User: The target is a DUF1579 domain-containing protein from Alphaproteobacteria: MKSTITLAATMLALLPTLATNAQDNAPPKTVCQTDPGFRQFDFWLGDWKVTDNATGKYVGNNKITAIEGECVVLEEWTGLEGSTGKSVNYYNPVNGKWRQLWLSAGAYAIDYEGGIKDGKMVLEGTIWYYAAKKEFPFRGTWTPNEDGSVRQYFEQFDPSDNSWKAWADGTYVKS

The starting design is a 63-residue minibinder: MLAWAQGVAERFQAKRDSGEITPREAEQLRKLERVLDNVDHVNEDEIAEAAVQAFEAIEEAKR

Predicted structure:
């Protein structure tokens, strides 16, 4: 009994040293990291240079990251001449849908939802123009290409002739 | 929005070519064309505002 104090100190050194330290440095995976539905927009993650497809001109940079245990895809847009915007993108495993809220201090906001269709992210909802106080149906399509680039195609519904019009068409290439 | 702004401009240009453009539509077209002629040096919010104002002039003319 009187020699057991030395053995207790040895056991204490064993408990915290190797296994617990390694496990303490590797937090448990979240549901957003393990459920593949949450990873369906991962092809959009990265630091991007964006070019308008019709003109071939540079239009801005987009930084897209996974945050909050990878439950949220955050977009940080920087356009020409001080244009900026952000979006929050998330998957709802209860209804199987993705949603994006895009917000800017500039001219408009967008809120739309949908999901993967034929390997593309397709979101449909509404654009709101602040100054005009007008809204239109709006839809976006993100297409991952084999070379790692992404096409982003936006359309706005035109109530004057009941048709969808191209709104923007851009290509993302890694910076 | 660049594609949309270009489409709105084309619609107005067709009305101008046919002689059907109103003075308000012509003013909005000139503003939109100025922004589109400088697309490399304007932010997308200016393009969006010019396109919305021009689109509203089209809708107003239909009333």
């Amino acid at each position: 009994m009187k020699s057991t104090i030395t053995l207790a100190a040895t056991m204490l050194a064993l408990l915290p040293t190797l296994a617990t330290n390694a496990q303490d440095n590797a937090p448990p995976k979240t549901v957003c990291q393990t459920d593949p539905g949450f990873r369906q927009f991962d092809f959009w993650l990265g630091d991007w240079k964006v070019t308008d497809n019709a003109t071939g001109k540079y239009v801005g940079n987009n930084k897209i990251t996974a945050i909050e245990g990878e439950c949220v895809v955050l977009e940080e847009w920087t356009g020409l001449e001080g244009s900026t915007g952000k979006s929050v993108n998330y998957y709802n495993p209860v209804n199987g849908k993705w949603r994006q809220l895009w917000l800017s201090a500039g001219a408009y906001a967008i809120d739309y939802e949908g999901g993967i269709k034929d390997g593309k992210m397709v979101l449909e909802g509404t654009i709101w123009y602040y100054a005009a106080k007008k809204e239109f149906p709006f839809r976006g399509t993100w297409t991952p290409n084999e070379d790692g680039s992404v096409r982003q195609y936006f359309e706005q519904f035109d109530p004057s002739d009941n048709s969808w019009k191209a709104w923007a068409d851009g290509t993302y290439v890694k910076s | 929005m660049l594609a949309w702004a270009q489409g709105v401009a084309e619609r107005f240009q067709a009305k101008r070519d046919s002689g059907e453009i109103t003075p308000r539509e012509a003013e909005q077209l000139r503003k939109l064309e100025r922004v589109l002629d400088n697309v490399d040096h304007v932010n997308e919010d200016e393009i969006a505002e010019a396109a919305v104002q021009a689109f509203e002039a089209i809708e107003e003319a239909k009333r």

Where does it sit on the target?

Model: It lies across several strands and their adjoining loops. The binder's N-terminus, including Ala3 and Trp4, makes backbone hydrogen bonds with target Trp167. Binder helix 3 runs from target Trp77 and Ser83, past Tyr108 and Tyr129, to Lys134 and Phe136. Salt bridges join binder Arg11 to target Asp158 and binder Asp40 to target Lys57. All structures and binding effects here are computed, and none has been tested experimentally.

User: The first round mutates the binder's helix 3 with Glu56→Leu. What happens?

Model: Predicted affinity rises, and this becomes the running best. Glu56 lies against target Lys134 and forms a salt bridge with it. Leucine gives up the charge pair but keeps the packing, while binder Phe55 gains contact with target Ser160. The lysine's hydrocarbon stem may suit a nonpolar neighbor, which is also cheaper to strip of water.

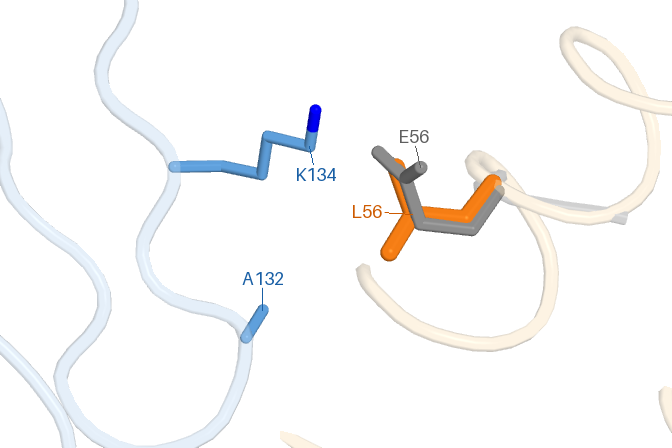
Glu56→Leu beside target Ala132 and Lys134, with the old side chain gray, the new one orange and target residues blue. In every panel, a dashed line is a polar contact in that particular model; a bond that most other predictions lack is treated as absent in the text.

User: With Leu56 in place, what about Met1→Leu at the N-terminus?

Model: It ranks worse, so methionine stays. Both residues touch target Trp167 and bond to its backbone, but leucine misses target Tyr108. Binder Ala3 also loses its packing and hydrogen bond with Trp167, suggesting that the branched side chain unsettles the neighboring segment.

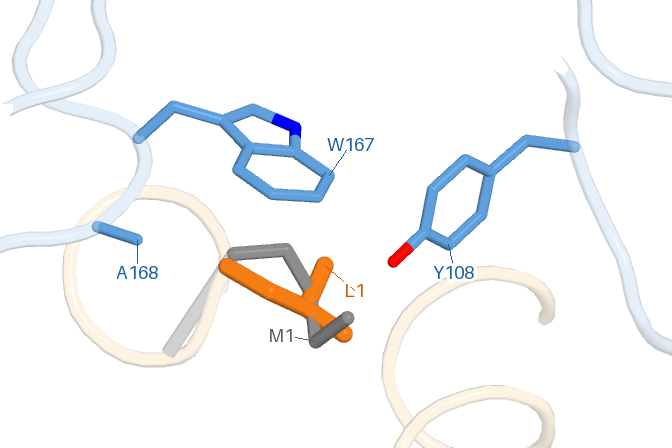
Met1→Leu with target Tyr108, Trp167 and Ala168.

User: How does the charge reversal Glu59→Lys in helix 3 fare?

Model: The ranking hardly moves, and the mutation is not kept. Glu59 sits near the similarly charged target Asp158. Lysine removes that repulsion but finds no lasting partner, and binder Phe55 loses contact with target Ser160, so the effects may cancel.

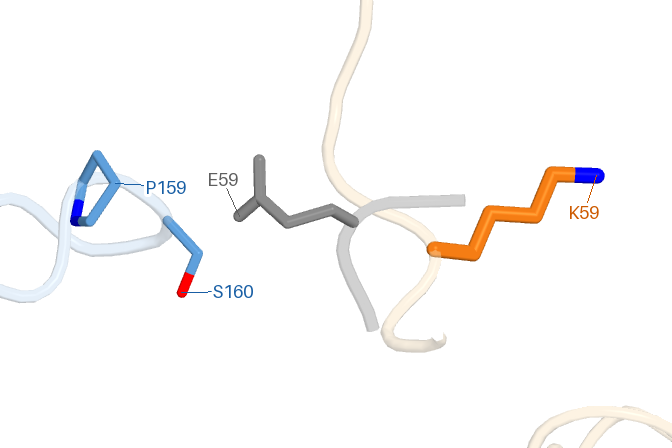
Glu59→Lys near target Pro159 and Ser160.

User: And Asp40→Glu, in the loop before helix 3?

Model: Predicted binding is about the same, so Asp40 remains. Either acid rests against target Lys57 and forms a salt bridge with it. The flexible lysine can probably accommodate the extra methylene.

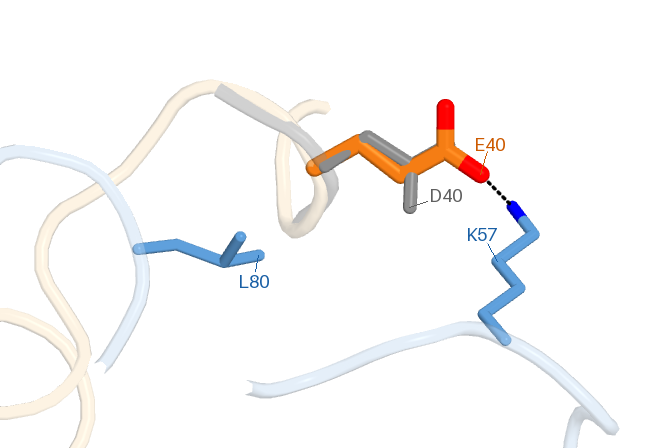
Asp40→Glu with target Lys57 and Leu80.

User: What does Val52→Lys do in the middle of helix 3?

Model: It is computed to be highly unfavorable and is dropped. Valine nestles against target Tyr129 and Ala132. The lysine variant cannot be placed reliably on the target, so its contacts are unknown. A long, charged side chain plausibly fits poorly in this largely nonpolar spot.

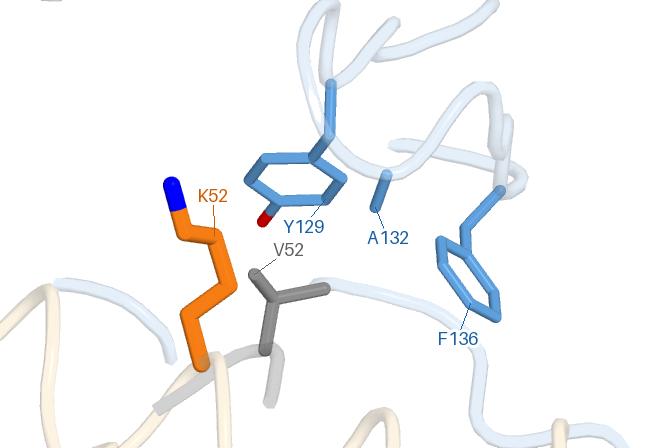
Val52→Lys with target Tyr129, Ala132 and Phe136.

User: Suppose the N-terminus and helix 3 change together, as Met1→Phe/Leu2→Tyr/Val52→Phe/Glu59→Ala?

Model: That ranks far worse, and the running best stands. Phe1 leaves target Tyr108 and Trp167 for target Val50, Val59, Trp77 and Ala168. Tyr2 keeps leucine's contact with target Asp52 and adds target Thr55 and Val59. Binder Phe52 extends to target Lys134 and Phe136, while Ala59 has no stable partner.

Despite the new packing, binder positions 1 to 3 lose their backbone hydrogen bonds to target Trp167, and binder Asp45 loses its bond to target Ala107. Those losses may explain the drop, though no single mutation can be blamed.

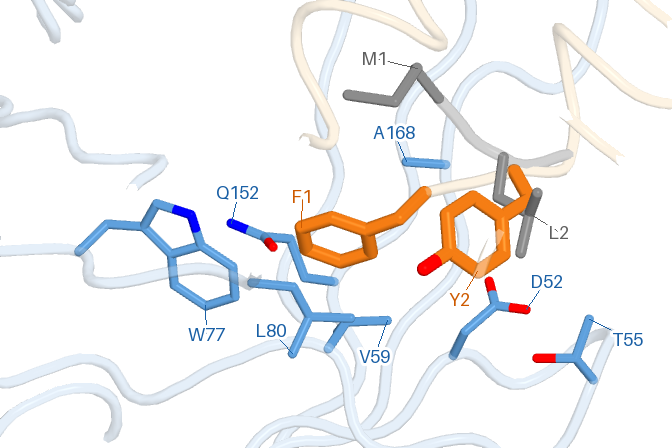
Met1→Phe/Leu2→Tyr, with the old binder overlaid on the new pose, near target Asp52, Thr55, Val59, Trp77 and Ala168.

User: What comes of the loop mutation His41→Arg?

Model: It is essentially neutral by the score, and histidine stays. Both side chains only graze target Glu81, so arginine's charge yields no salt bridge. A new contact between binder Glu59 and target Ser160 brings no evident benefit.

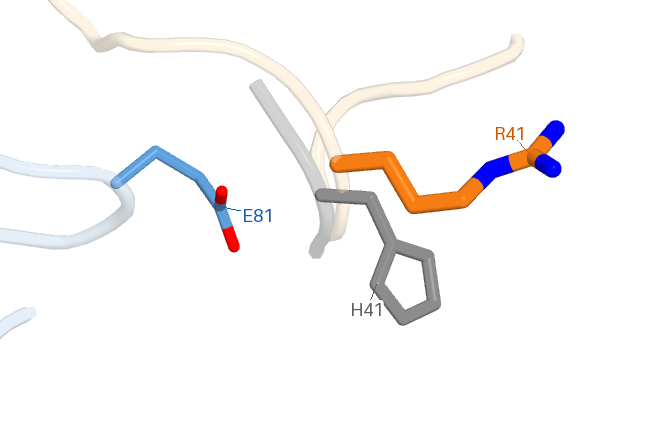
His41→Arg beside target Glu81.

User: And Glu44→Arg, at the start of helix 3?

Model: Predicted affinity falls, so glutamate is retained. Glu44 packs against target Trp77 and Ser83 and hydrogen-bonds to both, whereas arginine keeps only the Trp77 packing. Binder Val52 gains target Phe136, but binder Leu2 and Ala3 lose their backbone bonds to target Trp167. The longer, positive side chain may disturb the N-terminus.

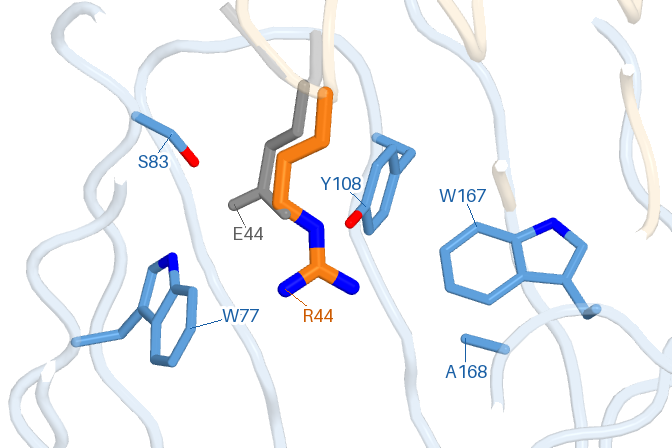
Glu44→Arg among target Trp77, Ser83, Tyr108 and Trp167.

User: Back at the N-terminus, how does Met1→Pro compare?

Model: It ranks better and joins Leu56 in the running best. Proline still rests on target Trp167, though without methionine's backbone hydrogen bond or its contact with target Tyr108. Elsewhere, binder Glu59 gains a salt bridge to target Lys134. The local contacts do not explain the gain, but proline's ring may reduce the cost of ordering the terminus.

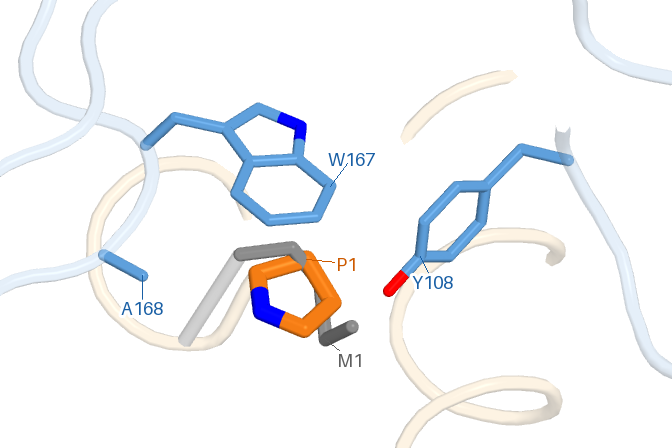
Met1→Pro with target Tyr108, Trp167 and Ala168.

User: What if that position changes again, with Pro1→Ile?

Model: Predicted binding is weaker, so proline stays. Isoleucine keeps the packing on target Trp167 and restores the backbone bond. However, binder Glu44 no longer packs against target Trp77, and binder Glu59 loses its bridge to target Lys134. A hydrogen bond at position 1 seems to matter less than how the whole binder settles.

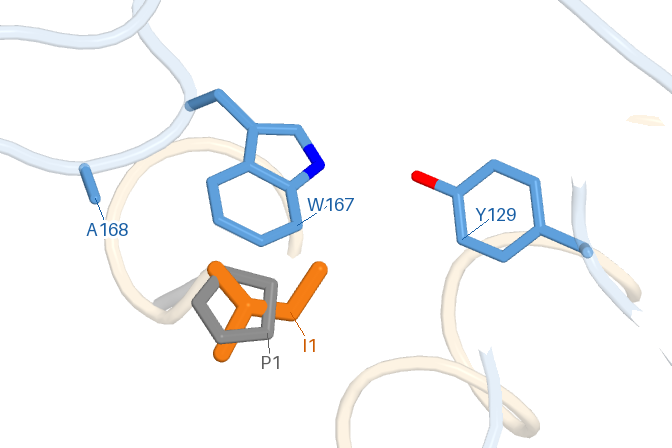
Pro1→Ile near target Tyr129, Trp167 and Ala168.

User: How does Glu59→Leu do in helix 3?

Model: It ranks about level with the running best and is not adopted. The salt bridge to target Lys134 gives way to packing on target Phe136, Pro159 and Ser160. That serine also loses contact with binder Phe55, and binder Lys62 now leans on it instead of hydrogen-bonding. It looks like an even trade of polar for nonpolar contact.

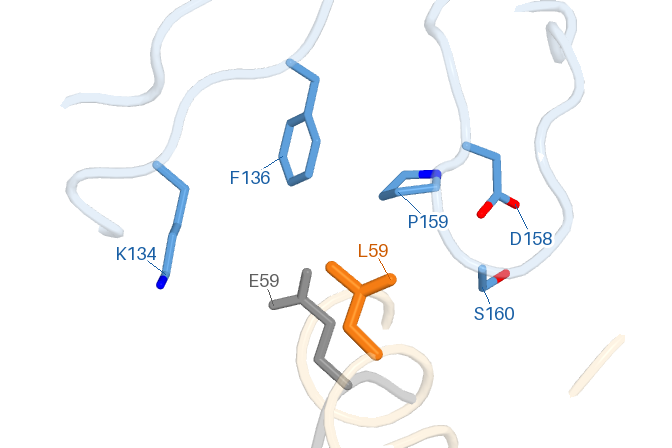
Glu59→Leu with target Lys134, Phe136, Pro159 and Ser160.

User: This round spans the loop and helix 3: Val39→Leu/Ala48→Ser/Val52→Ala/Phe55→Asp. What is the result?

Model: The variant is far inferior by the score and is discarded. Leu39 loses valine's faint touch on target Leu80, while Ser48 keeps target Tyr108 and adds Tyr129. Ala52 still meets that tyrosine but falls short of target Ala132. Where Phe55 covers target Phe136, Asp158, Pro159 and Ser160, aspartate only skims target Lys134 and Phe136. Lost nonpolar packing and an acid near Asp158 are plausible causes, although their effects cannot be separated.

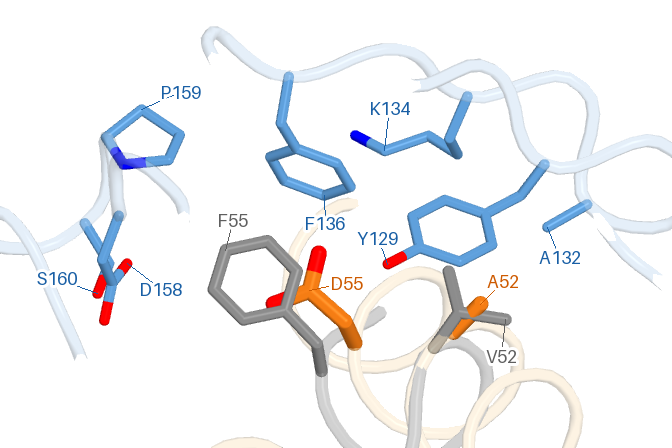
Val52→Ala/Phe55→Asp with target Tyr129, Ala132, Phe136 and Asp158.

User: What about Ala3→Val/Trp4→Phe/Phe55→His/Lys62→Ala, across helices 1 and 3?

Model: The combination is computed to be unfavorable, and none of it carries forward. Val3 adds contact with target Ala168. Phe4 holds target Trp167 but loses tryptophan's reach to target Tyr129 and Gln156, along with the backbone bond to target Ala166. His55 retains only target Phe136, and Ala62 loses lysine's hydrogen bond to the backbone of target Ser160. The smaller ring at position 4 is a reasonable suspect, but it is never tested alone.

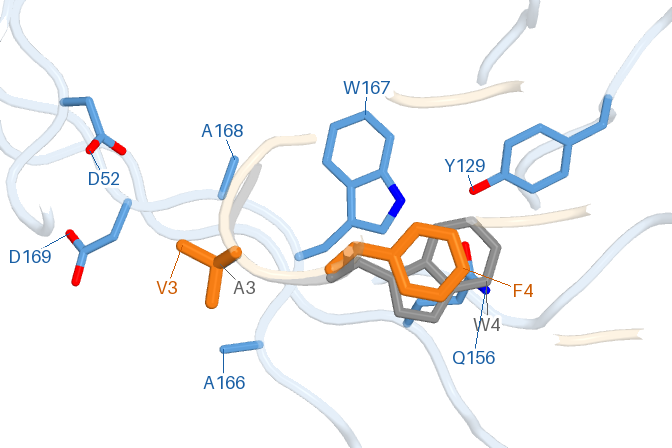
Ala3→Val/Trp4→Phe near target Tyr129, Gln156, Ala166, Trp167 and Ala168.

User: And Phe12→Leu/Asn43→Ser/Glu59→Leu/Lys62→Gln?

Model: Predicted binding is stronger, and all four mutations enter the running best. Position 12, in helix 1, has no persistent target contact before or after. In the loop, Ser43 gives up asparagine's hydrogen bond to the backbone of target Glu81. In helix 3, Leu59 exchanges the bridge to target Lys134 for packing on target Pro159 and Ser160, and Gln62 merely brushes that serine instead of bonding to it. These contacts leave the gain unexplained, and since Glu59→Leu alone is neutral, it cannot take sole credit.

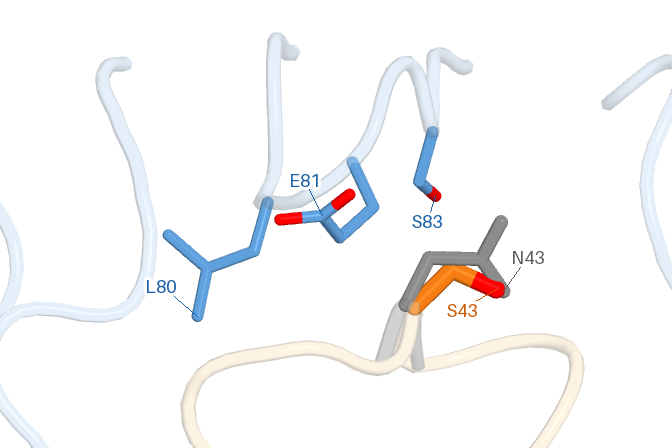
Asn43→Ser beside target Leu80, Glu81 and Ser83.

User: On that background, what does Phe55→His do by itself?

Model: Predicted affinity holds roughly steady, and phenylalanine remains. Histidine preserves the packing on target Phe136 and Asp158 while losing target Pro159. Another flat ring appears adequate here, which hints that the earlier combination containing His55 suffers from its other mutations, though the backgrounds differ.

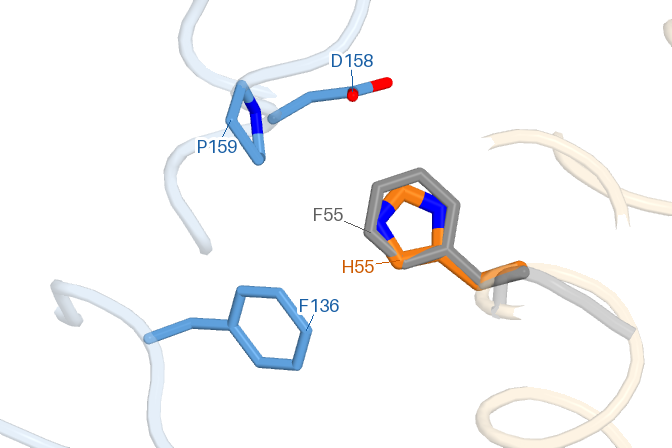
Phe55→His with target Phe136, Asp158 and Pro159.

User: How does the shorter acid in Glu44→Asp fare?

Model: It ranks about the same, leaving Glu44 in place. Aspartate loses the hydrogen bonds to target Trp77 and Ser83 and only grazes them and target Tyr108. Those bonds therefore seem dispensable, and arginine's penalty here more likely reflects its bulk or charge.

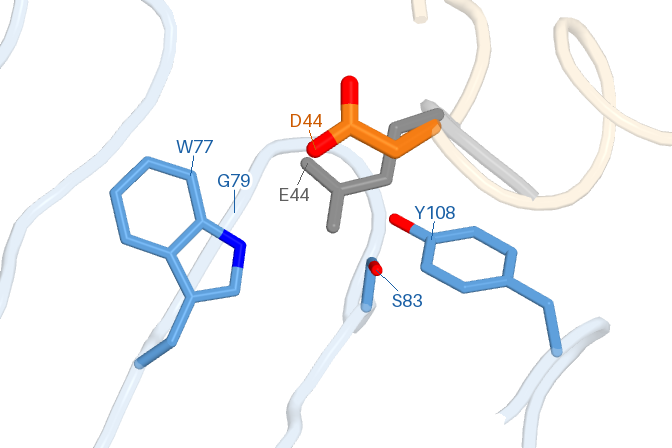
Glu44→Asp near target Trp77, Gly79, Ser83 and Tyr108.

User: What happens with Val42→Ile in the loop?

Model: The mutation is computed to be about neutral and is not kept. Both residues sit at the fringe of target Leu80 and Glu81, where an extra methyl group apparently finds little to fill.

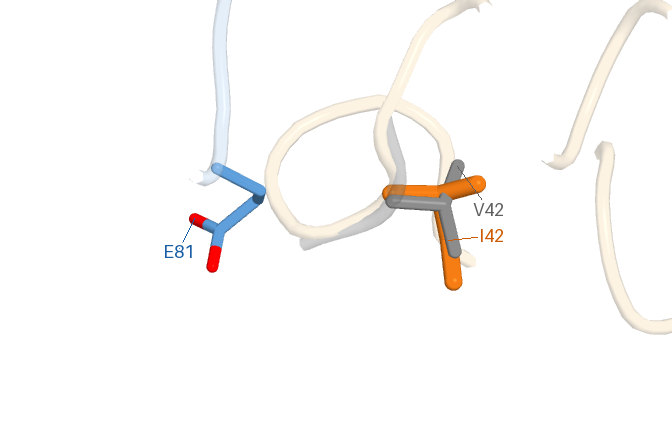
Val42→Ile beside target Glu81.

User: And Gln62→Thr, near the end of helix 3?

Model: Predicted binding is practically unchanged, so glutamine stays. Either polar residue makes only glancing contact with target Ser160, consistent with a tolerant position at the rim.

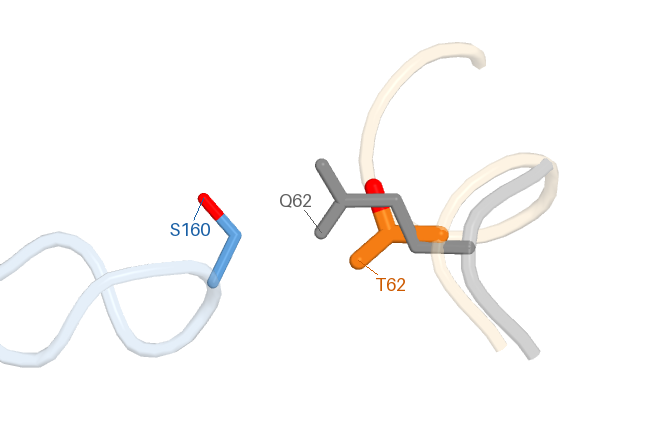
Gln62→Thr beside target Ser160.

User: Which design is best overall?

Model: It carries Met1→Pro/Phe12→Leu/Asn43→Ser/Glu56→Leu/Glu59→Leu/Lys62→Gln. It ranks far better than the start, and its interface is predicted with confidence.

Its sequence is: PLAWAQGVAERLQAKRDSGEITPREAEQLRKLERVLDNVDHVSEDEIAEAAVQAFLAILEAQR

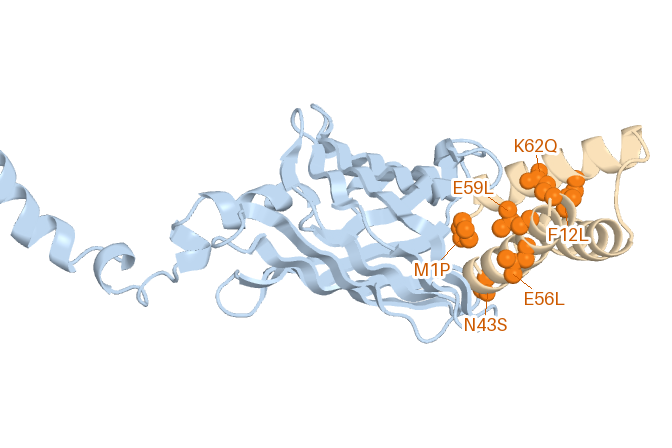
The final complex, with the target pale blue, the binder pale orange and side chains that differ from the start as orange spheres.

User: What does this target want from a binder?

Model: The predictions favor an N-terminal segment whose backbone pairs with target Trp167 through binder Ala3 and Trp4, with the large Trp4 ring reaching target Tyr129 and Gln156. Proline is the best residue tried at position 1.

Along helix 3, they favor a mostly nonpolar face: Ala48 on target Tyr108, compact Val52 against target Tyr129 and Ala132, a ring at 55 on target Phe136, and Leu56 along target Lys134. Leu59 extends that face, though it is neutral alone. Either acid serves at binder positions 40 and 44. Binder Arg11 and Asp45 keep polar contacts but are never varied, while positions 41, 42 and 62 tolerate the single mutations tried.

The predictions argue against lysine at 52, arginine at 44, and leucine or isoleucine at 1. They also disfavor combinations that thin the packing at 4, 52 and 55, or that pull Ala3 away from the backbone of target Trp167.